User: The target is an SCP2 domain-containing protein from Pseudomonadota, and the binder is a 75-residue minibinder.

Target sequence: MTPPDRFARLPRLLAADADLMRRGHWLTVECRIDIGAEPFFLSISAGAIANLDRGLRLMRSTAFTFRAAEEAWARYWEPIPKPGWHDLFALTKRGAASMEGDLRPLLQNLQYFKDLLALPRLAQGA

Starting binder: GMTLEEIVREVIAILEASLRKMEAAGAPYDPASRQEYRQYVIFLAFYREQLRKILAGERPIDERSAESLLDHVAN

Where do they meet?

Expert: At a largely helical site, where the target's hydrophobic F89, M99, L103, L107 and L110 lie alongside polar Q108, Q111 and K114. The binder covers it with helix 2, helix 3 and the loop between them. All structures and outcomes here are computed predictions, with no measurement behind them.

User: What does F43V do to the starting binder?

Expert: Predicted affinity decreases. F43 in helix 2 rests against the target's F89 and L107, whereas valine reaches only L107, probably leaving this hydrophobic patch underfilled. The starting design remains the current lead.

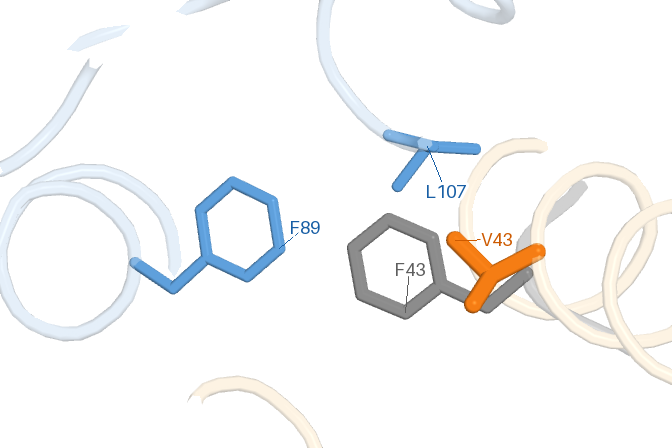
F43V beside target F89 and L107, with the old side chain gray, the new one orange and target residues blue. In every panel, a dashed line is a polar contact in that particular model; the text follows the consensus of the predictions, so the two can differ.

User: And F46W/R59L?

Expert: The pair brings a large decrease in predicted affinity and is set aside. In the current lead, F46 in helix 2 lies against target R104, L107 and Q108, and loop residue R59 touches target W26. The mutant cannot be placed reliably, and this result alone cannot assign blame to either mutation.

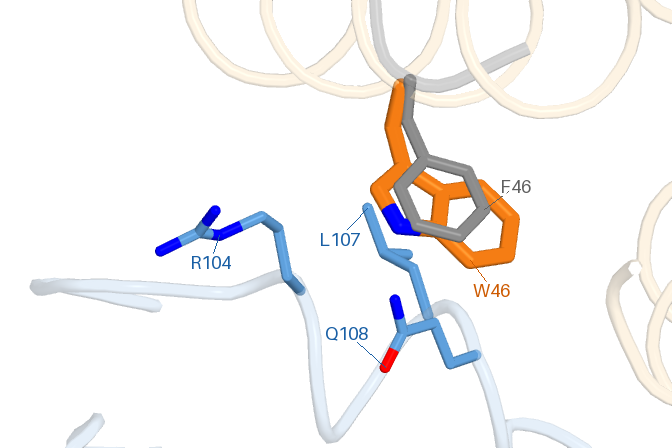
F46W with target R104, L107 and Q108.

User: How does S65N fare?

Expert: Predicted affinity increases greatly, making this the current lead. S65 in helix 3 hydrogen-bonds to the target backbone at L110 and Q111. Asparagine keeps those bonds, adds another to the backbone of Q108, and packs against Q108 and N109 instead of L110. Binder S68 also gains a backbone hydrogen bond with target K114. The longer amide side chain seems to span this stretch of backbone better than a hydroxyl can.

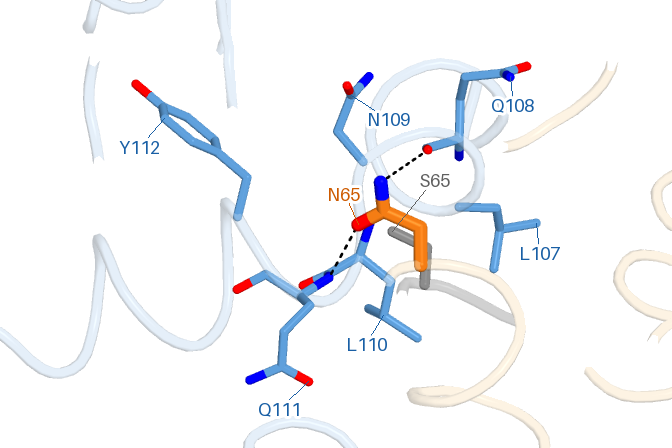
S65N with the target segment from L107 to Y112.

User: What about N65E/S68E?

Expert: Predicted affinity decreases sharply, so N65 and S68 stay. S68, also in helix 3, hydrogen-bonds to target Q111 and K114. The mutant has no dependable placement, but glutamate side chains cannot donate hydrogen bonds, which may undo this polar network. The mutations' separate effects are unresolved.

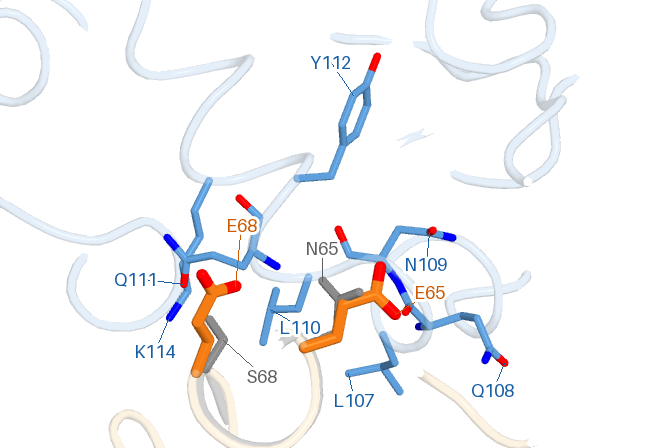
N65E/S68E laid onto the earlier design's pose, with target L107 to Y112 and K114.

User: What happens with Q50L?

Expert: There is a large decrease in predicted affinity, and Q50 is kept. This helix 2 residue only grazes target Q108, and the mutant's position on the target is uncertain. The contacts do not explain so large a loss.

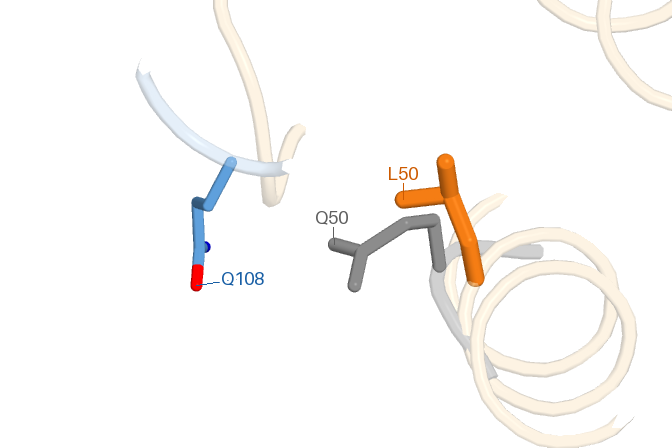
Q50L with target Q108.

User: And F46S/N65Y?

Expert: Predicted affinity decreases steeply, leaving the current lead in place. No trustworthy binding arrangement emerges. Serine would presumably give up much of F46's packing on target R104, L107 and Q108, while tyrosine may be too bulky where N65 bonds to the target backbone. Either or both could be responsible.

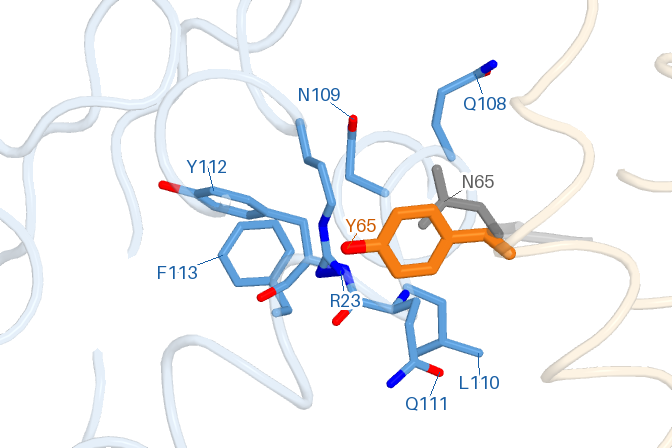
N65Y laid onto the earlier design's pose, with target R23 and Q108 to F113.

User: What does E67R/L69M do?

Expert: It increases predicted affinity, and both helix 3 mutations join the current lead. Position 67 makes no lasting target contact with either residue. M69 touches target F89 and L110, just as leucine does. Flexible methionine might fit more snugly, or the charge reversal might help indirectly, but the contacts do not settle it.

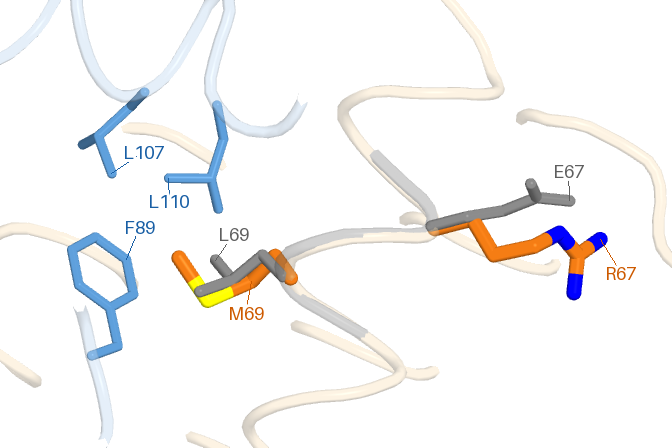
E67R/L69M with target F89, L107 and L110.

User: What about F46W by itself?

Expert: Predicted affinity decreases, so F46 stays. Tryptophan still meets target L107 and Q108 but loses R104, and a new hydrogen bond from binder Q39 to target T92 does not compensate. The larger ring appears to fit this surface less well.

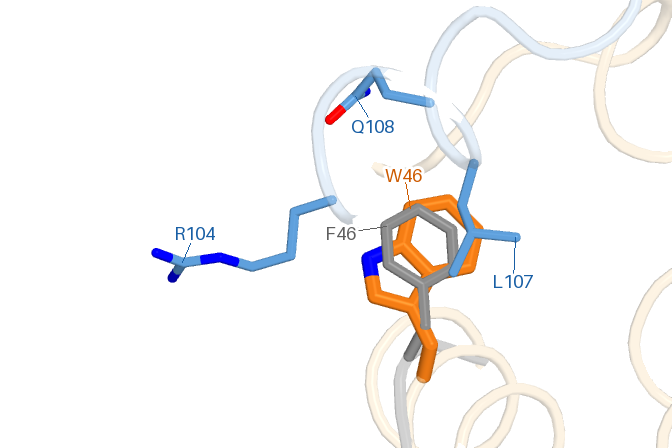
F46W with target R104, L107 and Q108.

User: How does I61G compare?

Expert: This mutant shows decreased predicted affinity and is dropped. I61 in the loop leans on target Q108, while glycine has no stable contact. Binder F46 also loses target R104, although N65 picks up target L110. Removing the side chain probably costs packing and loosens the loop.

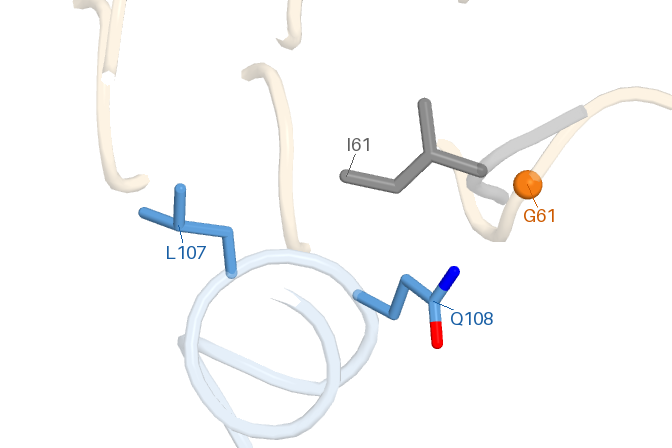
I61G with target L107 and Q108.

User: And Q39L?

Expert: Predicted affinity increases, and L39 is carried forward. Both residues sit in helix 2 against target M99, but nonpolar leucine is plausibly a better partner for methionine. Nearby, binder Q35 and R38 gain hydrogen bonds to the M99 backbone, and Q35 now touches target S98, suggesting that this part of the helix seats better.

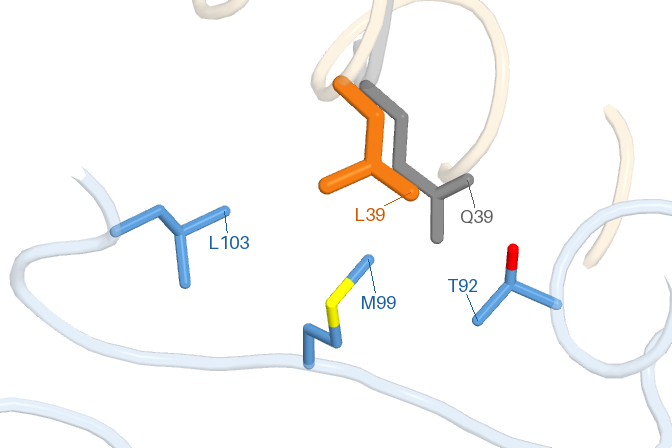
Q39L with target T92, M99 and L103.

User: What comes of I61Y/S68E?

Expert: A decrease in predicted affinity, so neither is kept. Y61 retains target Q108 and adds packing and a backbone hydrogen bond at L107. E68 forms a salt bridge with target K114, but loses serine's hydrogen bond to Q111 and approaches the negatively charged D87. Binder R64 stops packing against target R23, and N65 shifts its packing from target Q108 to L110. Repulsion and a disturbed polar network may outweigh the gains, though neither mutation is isolated.

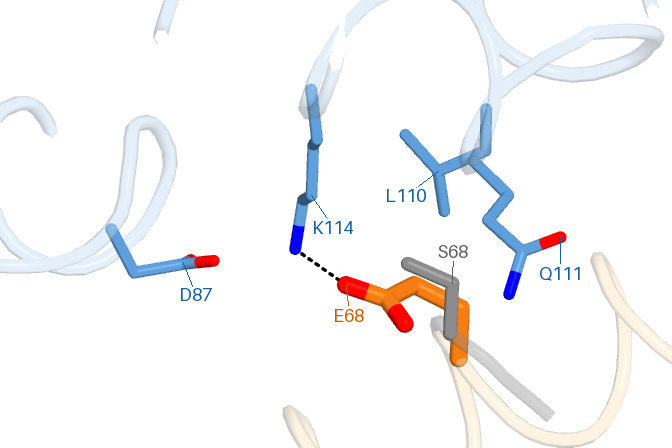
S68E with target D87, L110, Q111 and K114.

User: And S68T?

Expert: Predicted affinity is essentially unchanged, and S68 stays. Threonine keeps the packing on target L110 and Q111 and the hydrogen bond to Q111, but touches K114 without bonding to it. Binder M69 also loses target F89. Either small hydroxyl side chain appears adequate.

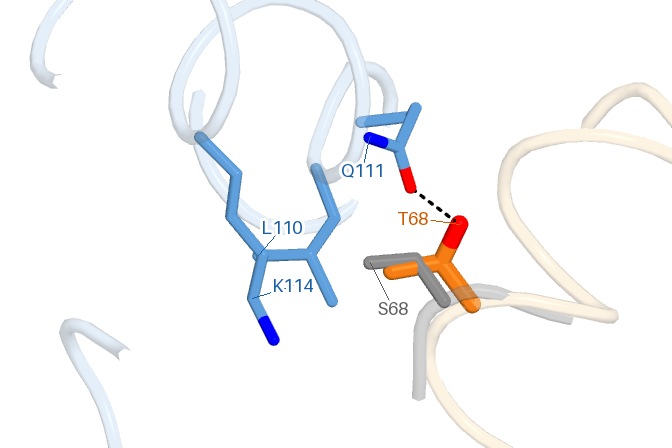
S68T with target L110, Q111 and K114.

User: What does M69P do?

Expert: It decreases predicted affinity, so M69 remains. Proline touches target L110 but no longer F89, and may distort helix 3. Elsewhere, binder F46 loses target R104, while N65 gains a hydrogen bond to the backbone of target Y112, apparently too little to offset the losses.

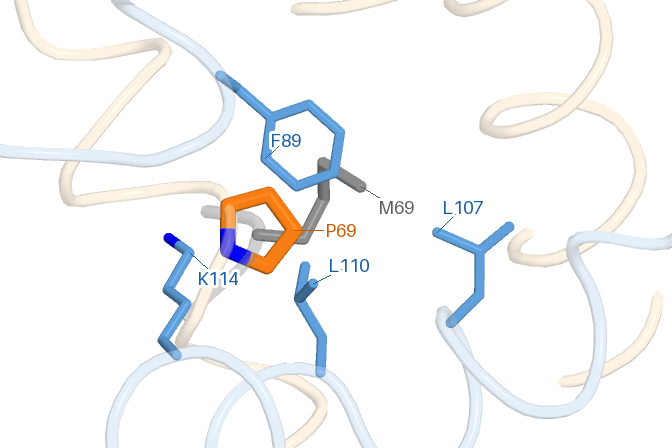
M69P with target F89, L107, L110 and K114.

User: How about F43Y?

Expert: Predicted affinity holds about level, and the current lead keeps F43. Tyrosine covers target F89 and L107 as phenylalanine does. Together with F43V, this suggests that the ring's reach matters and an added hydroxyl is tolerated.

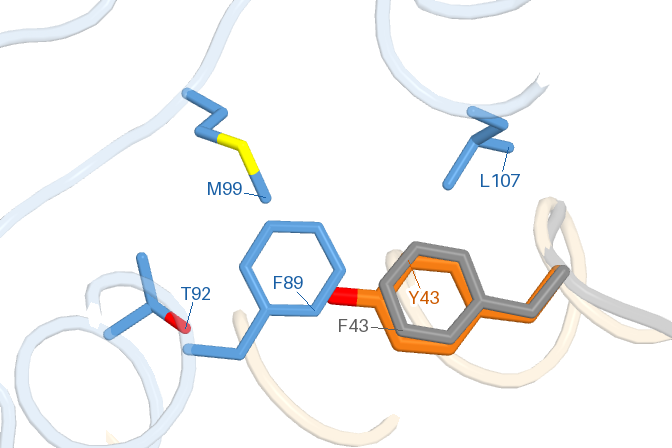
F43Y with target F89, T92, M99 and L107.

User: And I42V?

Expert: There is little change in predicted affinity, and I42 is retained. Either side chain reaches from helix 2 to target L103, so isoleucine's extra carbon seems dispensable.

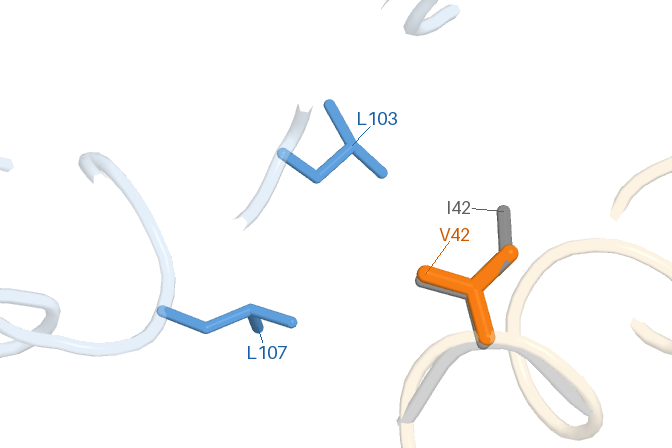
I42V with target L103 and L107.

User: What about Q35H?

Expert: Predicted affinity stays about the same, so Q35 remains. Glutamine hydrogen-bonds to the target backbone at T92, A97 and M99 and touches S98. Histidine keeps the M99 bond and the S98 contact and adds packing on M99. Binder L39 gains target T92, while R38 loses its bond to target M99. Added packing may balance the lost hydrogen bonds.

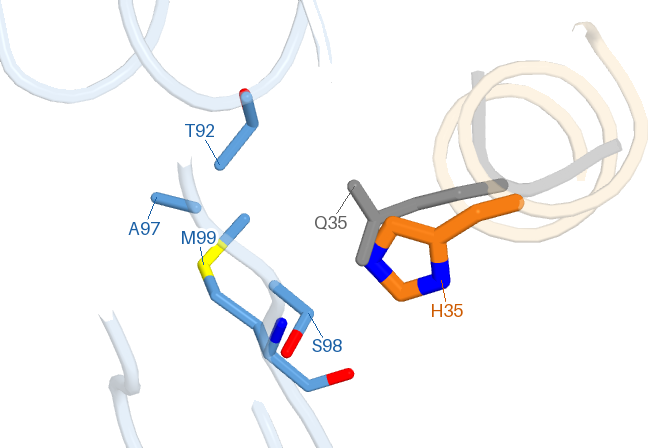
Q35H with target T92, A97, S98 and M99.

User: Which design is best overall?

Expert: The one carrying Q39L/S65N/E67R/L69M. Its predicted affinity is far above the starting design's, and its interface is modelled with confidence.

Final binder: GMTLEEIVREVIAILEASLRKMEAAGAPYDPASRQEYRLYVIFLAFYREQLRKILAGERPIDERNARSMLDHVAN

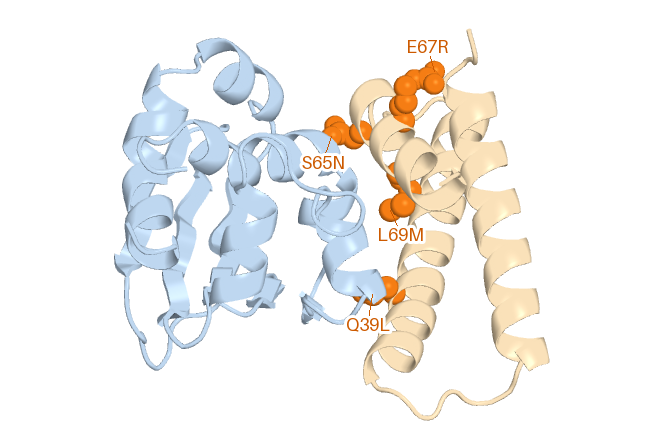
The whole final complex, with the target pale blue, the binder pale orange and side chains that differ from the start as orange spheres.

User: What does this target want from a binder?

Expert: The predictions favor hydrophobic packing flanked by hydrogen bonds to the target backbone. On binder helix 2, that means leucine at 39 against target M99, isoleucine or valine at 42 against L103, phenylalanine or tyrosine at 43 across F89 and L107, and phenylalanine at 46 against R104, L107 and Q108. Glutamine or histidine at 35 bonds to the M99 backbone, and loop residue I61 covers target Q108.

On helix 3, they favor asparagine at 65 for the target backbone at Q108, L110 and Q111, and serine or threonine at 68 beside Q111. Position 69 suits a hydrophobic side chain reaching target F89 and L110, with methionine favored in combination with binder R67.

They disfavor valine at 43, tryptophan at 46, leucine at 50, glycine at 61 and proline at 69. Serine at 46, leucine at 59, tyrosine at 61 or 65, and glutamate at 65 or 68 also look best avoided, though that evidence comes only from paired mutations.